Engineer: How can a small helical binder grip a site that mixes greasy side chains with charged ones, given that burying a charge without a partner is costly? The target is a murein hydrolase activator EnvC family protein from an unclassified Frigoribacterium.

Target sequence: MWAWPVASPHPVVRPFVGPPNPWSPGHRGIDVGTTEGSVVTAPDDGVVHFAGVVVDRPVLSIAHSGGVLSSFEPVVADVSKGDVVTRGQTVGVLVPGHCSDRPCLHVGARIDGEYVSPLLFLGGMEPSVLLPTRPR

Starting minibinder: QERPMTFEEALALFERHVTPALERALRRFARRHGGPDTDEGLIRLFAAAKQDHAQMLYEIEQMAQ

In silico complex, binder last:
């Protein structure tokens, strides 16, 4: 379904926590641990929905088929609204500002405007069977 | 570490970042969803959205037209 938007290892360091109301605190995505300056890639074919700064944070979002939208922050995009992207295409670079204790990427997913865990699309595609069982 | 934001921290972020247009959009969003449209409620909504993910603030502004 979706490719992970950063290279392995990409542990989930903060899970999805659906808010009880649209205006309530929560976590409307997952935080993925990664390295400083990680290249961010499109999880699936789509069209860039938004690429720019919201308040003080660079944000990238991509519209996919079936009413699905992915979002990534904080990401300085290499692409612009309306650009067609393909699965695995480089779309930007992670910058600091989300997690306080390590570089992390916020990954969001919406289906017809409703927030869902991105693991719905990534979990079925997670290649956990590729975990090294031997020293590298 | 991610920790809960205090109201003082939320107010400081609100005062630094929120334009009149974004404030109006936040108020419309709260009203549409039956949430608190008081000054305190909007400060908390902004802080929660900013700490969660900023894309939400973009969408709130778009819905306000």
């Amino acid at each position: 379904m979706w490719a992970w938007p950063v290279a392995s290892p990409h542990p989930v360091v903060r899970p999805f926590v659906g808010p009880p109301n649209p205006w309530s605190p929560g976590h409307r995505g997952i935080d993925v641990g990664t390295t400083e300056g990680s290249v961010v890639t499109a999880p699936d074919d789509g069209v860039v929905h938004f690429a720019g700064v919201v308040v003080d944070r660079p944000v990238l979002s991509i519209a996919h088929s079936g009413g699905v939208l992915s979002s990534f922050e904080p990401v300085v995009a290499d692409v612009s609204k309306g650009d067609v992207v393909t699965r695995g295409q480089t779309v930007g670079v992670l910058v600091p500002g989300h997690c306080s204790d390590r570089p992390c990427l916020h990954v969001g997913a919406r289906i017809d405007g409703e927030y869902v865990s991105p693991l719905l699309f990534l979990g079925g595609m997670e290649p956990s069977v590729l975990l090294p069982t031997r020293p590298r | 570490q991610e920790r809960p934001m205090t109201f003082e921290e939320a107010l400081a972020l609100f005062e630094r970042h929120v334009t009149p247009a974004l404030e109006r959009a936040l108020r419309r969003f709260a009203r549409r969803h039956g949430g608190p449209d008081t000054d305190e409620g909007l400060i908390r909504l902004f802080a929660a959205a900013k700490q969660d993910h900023a894309q939400m603030l973009y969408e709130i502004e778009q819905m306000a037209q």

Analyst: The binder's third and fourth helices and their connecting loop make most of the contacts, reaching both the target's loops and its strands. Every structure and binding effect here is a model's prediction, presumably sensible but not measured.

Engineer: Take M56L with Y58A. The binder's Met56 rests against the target's Arg28, and Tyr58 against the target's Phe50 and Val54.

Analyst: The modelled interface deteriorates sharply, leaving no reliable pose. Alanine removes a broad ring and leucine branches where methionine is flexible, so either replacement could be responsible.

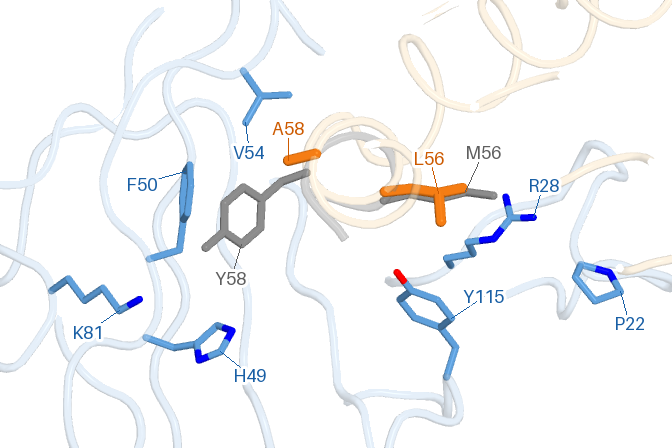
M56L and Y58A near the target's Arg28, Phe50 and Val54, with old side chains gray, new ones orange and target residues blue. The close-ups each come from a single predicted structure, whose polar contacts are dashed; some don't hold up in repeat predictions, and the text doesn't count them.

Engineer: What about F29D? Phe29, in the binder's second helix, lies against the target's Pro22 and Trp23.

Analyst: Predicted binding is weaker. Asp29 finds no lasting contact, and although the binder's Lys50 gains the target's Val55, its Ala48 and His53 lose the target's Pro25 and Glu73, respectively. A short carboxylate is probably a poor cover for two largely nonpolar rings.

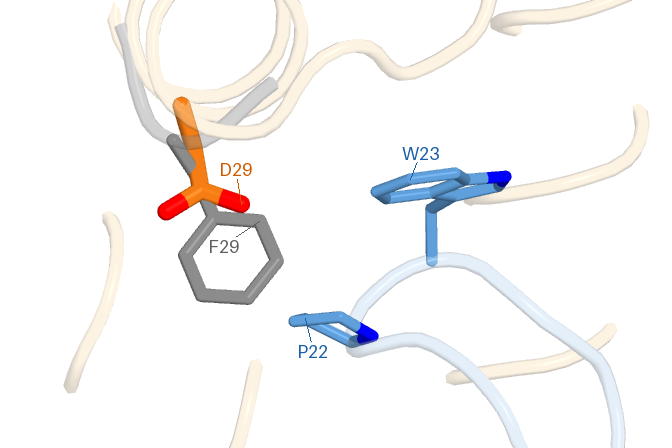
F29D beside the target's Pro22 and Trp23.

Engineer: And M56F alone, at the fourth-helix position touching the target's Arg28?

Analyst: It is predicted to diminish binding. Phe56 keeps Arg28 and reaches the target's Tyr115, while the binder's His53 gains a hydrogen bond to the target's Glu73. These gains don't explain the decline, though a rigid ring may fit less comfortably than methionine.

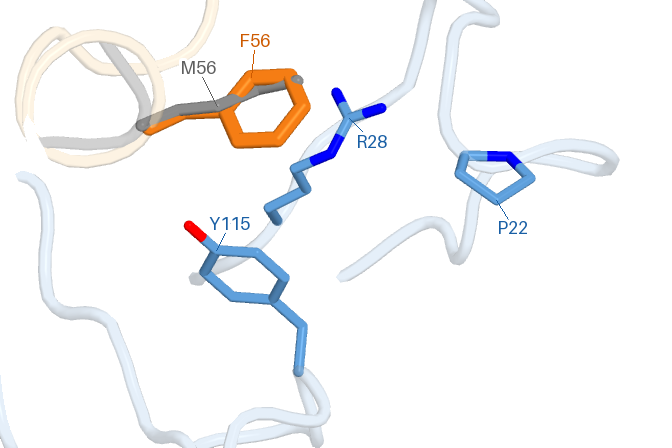
M56F near the target's Arg28 and Tyr115.

Engineer: Consider H53L with A54Y. The loop residue His53 touches the target's Arg28, Glu73, His106 and Tyr115, hydrogen-bonding to the last. Ala54 sits against the target's Val54 and Arg57, with a backbone hydrogen bond to Glu73.

Analyst: The pair is predicted to be strongly deleterious, and the design has no dependable placement. Tyrosine may crowd alanine's space, or leucine may suit the polar surroundings poorly. Their effects can't be separated.

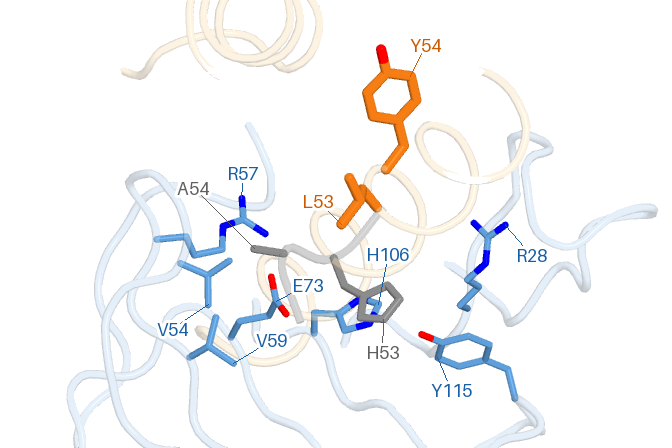
H53L and A54Y laid onto the parent's pose, near the target's Arg28, Val54, Glu73 and His106.

Engineer: What does Y58I do? That fourth-helix tyrosine covers the target's Phe50 and Val54.

Analyst: It is predicted to weaken binding. Ile58 touches the same residues, so the contacts alone give no reason. A flat ring may cover them better, and isoleucine's branching near the backbone is somewhat awkward in a helix.

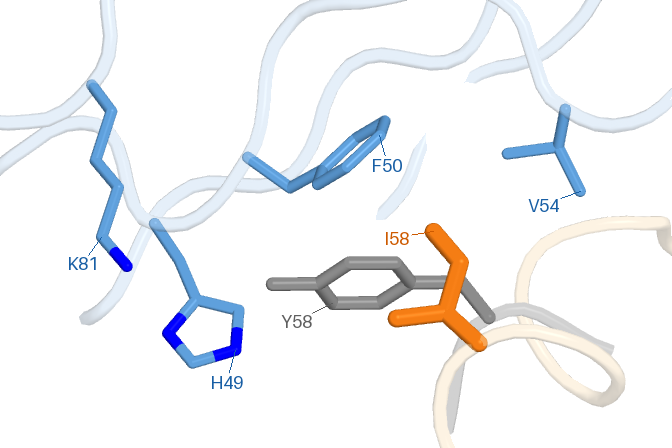
Y58I beside the target's Phe50 and Val54.

Engineer: Suppose Y58R accompanies A48L. Besides Tyr58 on the target's Phe50 and Val54, this changes the third helix's Ala48, which touches the target's Pro25.

Analyst: Predicted binding is far weaker, with no trustworthy pose. Putting a charge on that nonpolar patch is a plausible cause, but leucine's contribution is unknown.

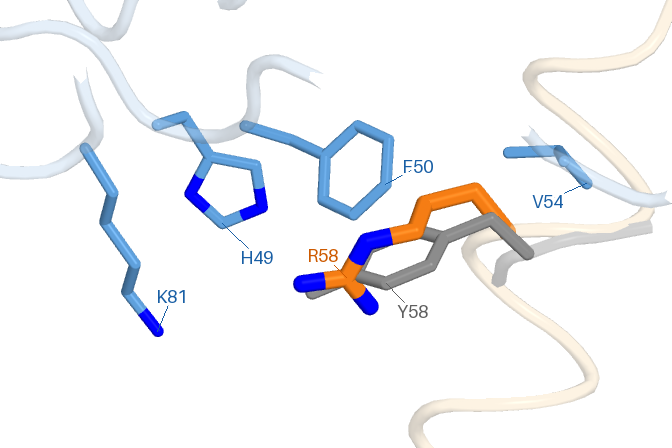
Y58R near the target's His49, Phe50 and Val54.

Engineer: How does K50Y fare? Lys50, in the binder's third helix, forms a salt bridge with the target's Asp56.

Analyst: The modelled interface improves, and this design becomes the parent. Tyr50 lies along the target's Val55, Asp56 and Arg57, hydrogen-bonding to Asp56 and, through its own backbone, to Arg57. Elsewhere, the binder's Glu2 and Gln55 gain hydrogen bonds to the target's Ser100 backbone and Ser61, respectively. Covering the loop while keeping a polar link seems worth more than the salt bridge.

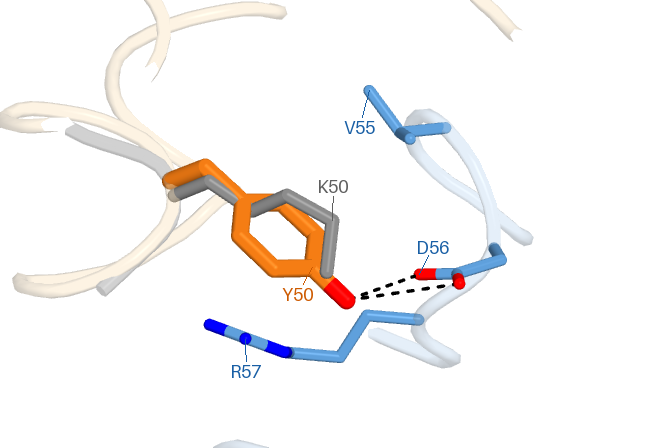
K50Y beside the target's Val55, Asp56 and Arg57.

Engineer: What about Q55S with Y58V? The binder's Gln55 touches the target's Val59 and hydrogen-bonds to Ser61, while its backbone bonds to the target's Glu73. Tyr58 still covers the target's Phe50 and Val54.

Analyst: Together they are predicted to diminish binding. Ser55 keeps the backbone bond and gains a hydrogen bond to the target's Arg110, but loses Val59 and Ser61. Val58 retains tyrosine's partners. New contacts elsewhere, including a salt bridge from the binder's Glu2 to the target's Arg14, don't compensate. Both side chains shrink, so either may leave too much surface uncovered.

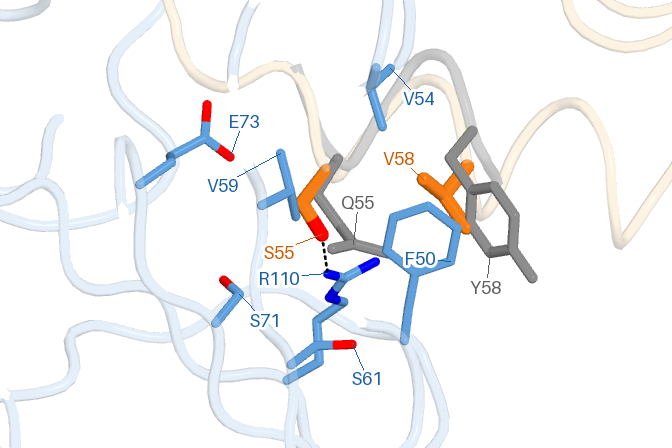
Q55S and Y58V near the target's Phe50, Val54, Val59, Ser61 and Arg110.

Engineer: And G34Q? Gly34, in a binder loop, only grazes the target's Trp23.

Analyst: The replacement is predicted to be neutral and isn't kept. Gln34 also just brushes Trp23, so its added length probably finds little to hold.

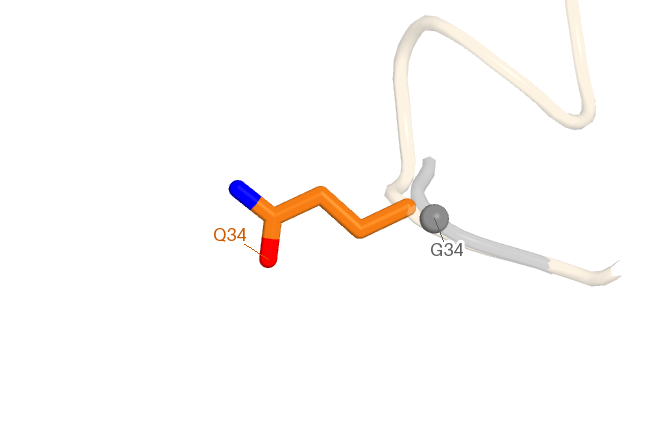
G34Q, with no target residue close enough to be drawn.

Engineer: Take H53A with Q55F. In the parent, His53 touches the target's Arg28 and His106 and hydrogen-bonds to its Glu73 and Tyr115. Gln55 meets the target's Val59 and Ser61, with the backbone bond to Glu73.

Analyst: Predicted binding is stronger, and both replacements enter the parent. Ala53 keeps only His106. Phe55 preserves the backbone bond and spreads across the target's His49, Phe50, Val59, Ser61, Leu69 and Ser71. Filling that partly nonpolar strand surface may help, as may removing a bulky loop residue, but neither can claim the gain alone. Histidine's hydrogen bonds appear dispensable in this combination.

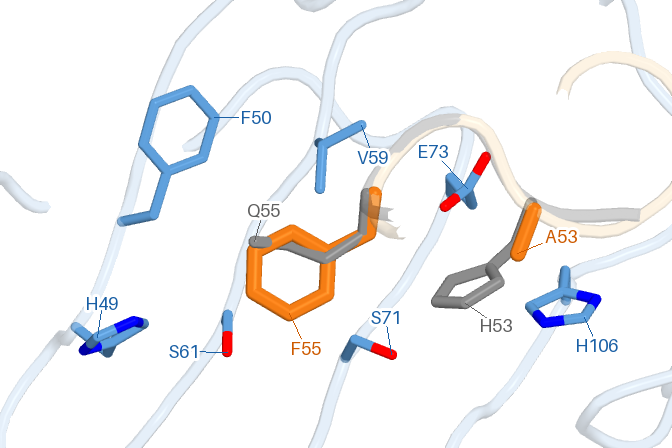
H53A and Q55F near the target's His49, Phe50, Val59, Ser61, Ser71 and His106.

Engineer: What happens with F55R, replacing the ring that now rests on those target strands, including Phe50, Val59 and Leu69?

Analyst: The modelled interface deteriorates severely, and no convincing pose remains. Glutamine and serine both allowed a pose here in designs with His53, so polarity alone may not be the trouble. Arginine's length and charge probably suit this surface badly.

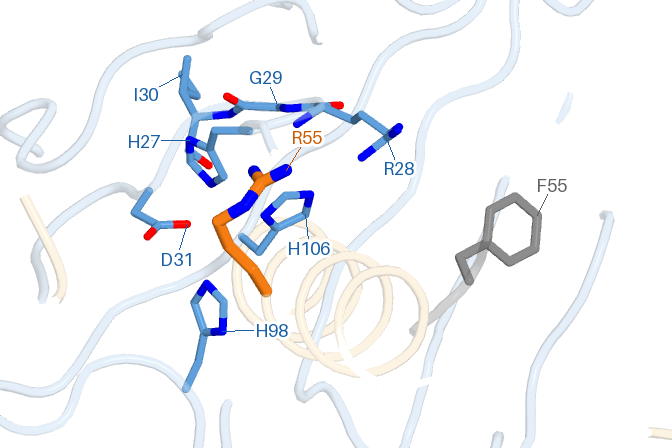
F55R laid onto the parent's pose, with the target's His27, Arg28, Asp31 and His106 drawn.

Engineer: Consider H17F with G34Y. His17, in the binder's first helix, touches the target's Val55 and Asp56, while Gly34 skims the target's Trp23.

Analyst: Predicted binding is essentially unchanged, so the parent stays. Phe17 keeps histidine's partners, and Tyr34 hardly reaches Trp23. Aromatic rings seem to add little when they cover nothing new.

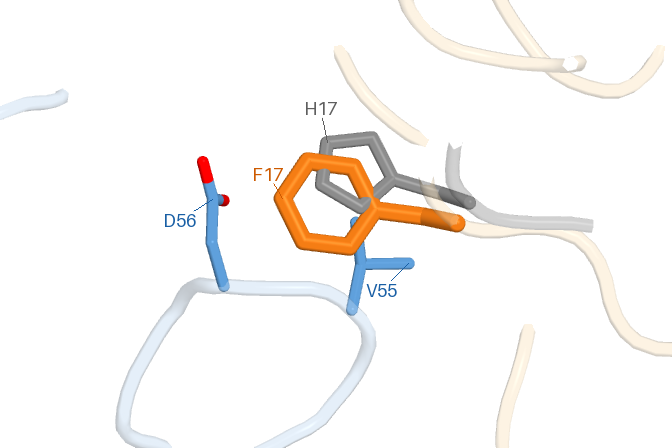
H17F beside the target's Val55 and Asp56.

Engineer: And Y50Q? The binder's Tyr50 covers the target's Val55, Asp56 and Arg57 and hydrogen-bonds to the latter two.

Analyst: This is predicted to be deleterious. Gln50 keeps both the Asp56 hydrogen bond and the backbone bond to Arg57, but loses the close packing. Together with the lysine comparison, that suggests tyrosine's advantage lies in its ring.

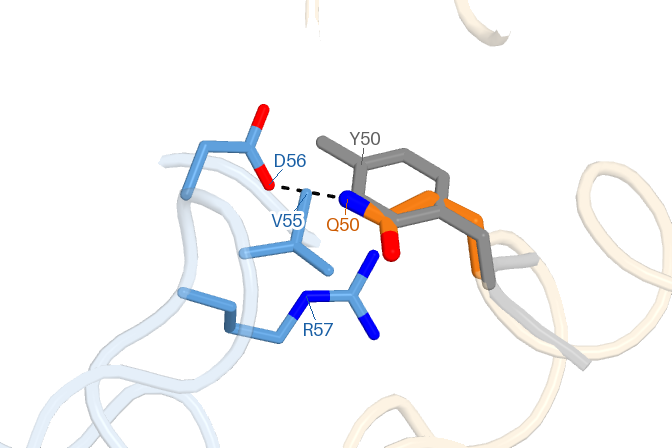
Y50Q beside the target's Val55, Asp56 and Arg57.

Engineer: What if F55R comes with Y58L? Both of the binder's rings touch the target's Phe50, with Phe55 extending to the target's Val59 and Leu69, and Tyr58 to its Val54.

Analyst: The combination is predicted to weaken binding greatly, again without a credible pose. F55R does that by itself, so this says little about leucine beyond its failure to rescue the design.

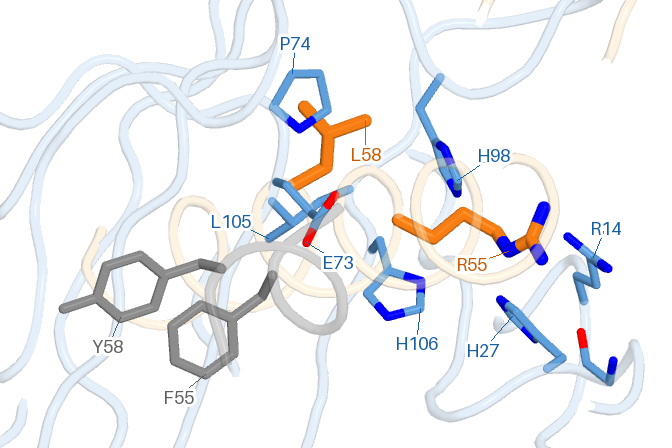
F55R and Y58L laid onto the parent's pose, with the target's His27, Glu73, His98 and His106 drawn.

Engineer: How about E2Q? Glu2, near the binder's amino terminus, hydrogen-bonds to the target's Ser100.

Analyst: The modelled interface holds about steady, and the parent keeps glutamate. Gln2 bonds instead to the target's His98, through both that residue's backbone and its side chain. This end of the binder seems able to trade polar partners at little cost.

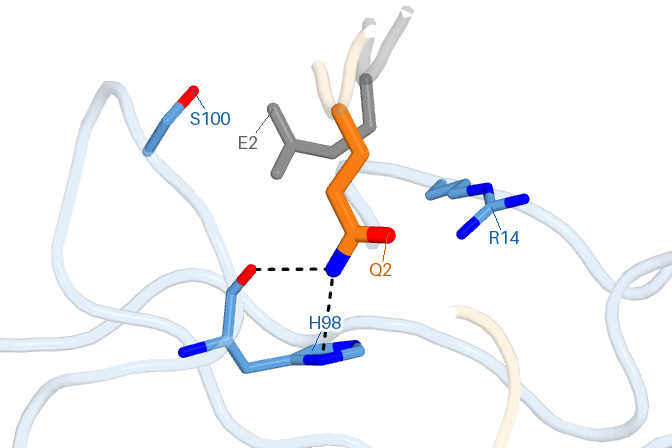
E2Q near the target's Arg14, His98 and Ser100.

Engineer: And A48I, where the third helix's alanine meets the target's Pro25?

Analyst: It is predicted to boost binding and is carried forward. Ile48 keeps Pro25 and adds the target's Ser24, so the larger nonpolar side chain probably fills spare room against this loop. Leucine appears here only alongside Y58R, which prevents a fair comparison.

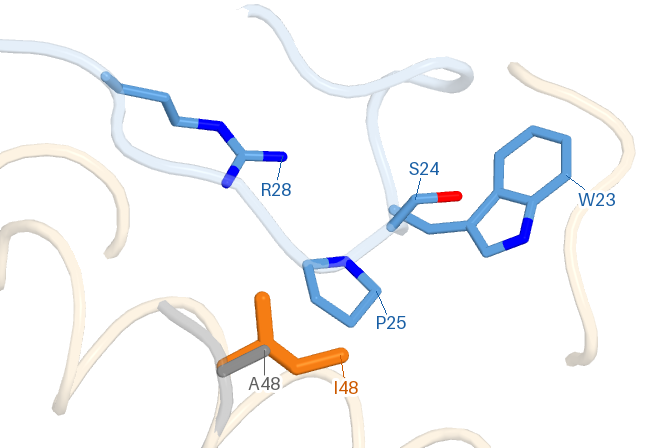
A48I near the target's Trp23, Ser24 and Pro25.

Engineer: Which design comes out best overall?

Analyst: That one, combining A48I, K50Y, H53A and Q55F. Its predicted binding is far stronger than the starting design's, and its interface is modelled with confidence.

Final sequence: QERPMTFEEALALFERHVTPALERALRRFARRHGGPDTDEGLIRLFAIAYQDAAFMLYEIEQMAQ

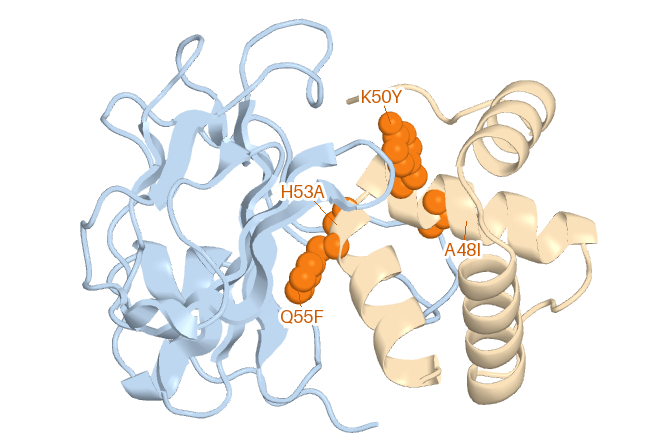
The final complex, with the target pale blue, the binder pale orange and side chains that differ from the start as orange spheres.

Engineer: So what does this target want from a binder?

Analyst: The predictions favor broad, well-fitted packing around retained polar anchors. The binder's Tyr50 covers the target's loop at Val55 and Asp56. Its Phe55, paired with a small Ala53, and its Tyr58 cover the strands around the target's Phe50. Its Phe29 and Ile48 supply nonpolar surfaces for the target's loop from Pro22 to Pro25, and flexible Met56 suits the target's Arg28 better than phenylalanine does.

The binder's Asp52 and Glu59 form salt bridges with the target's Arg28 and Arg110, though neither is tested by replacement. The backbones of its Ala54 and Phe55 bond to the target's Glu73. Binder positions 2, 17 and 34 appear tolerant of the replacements tried.

The predictions argue against aspartate at binder position 29, arginine at 55, and giving up the rings at 50 or 58. Bulk at 54 and charge at 58 also look risky, although that evidence comes only from paired replacements.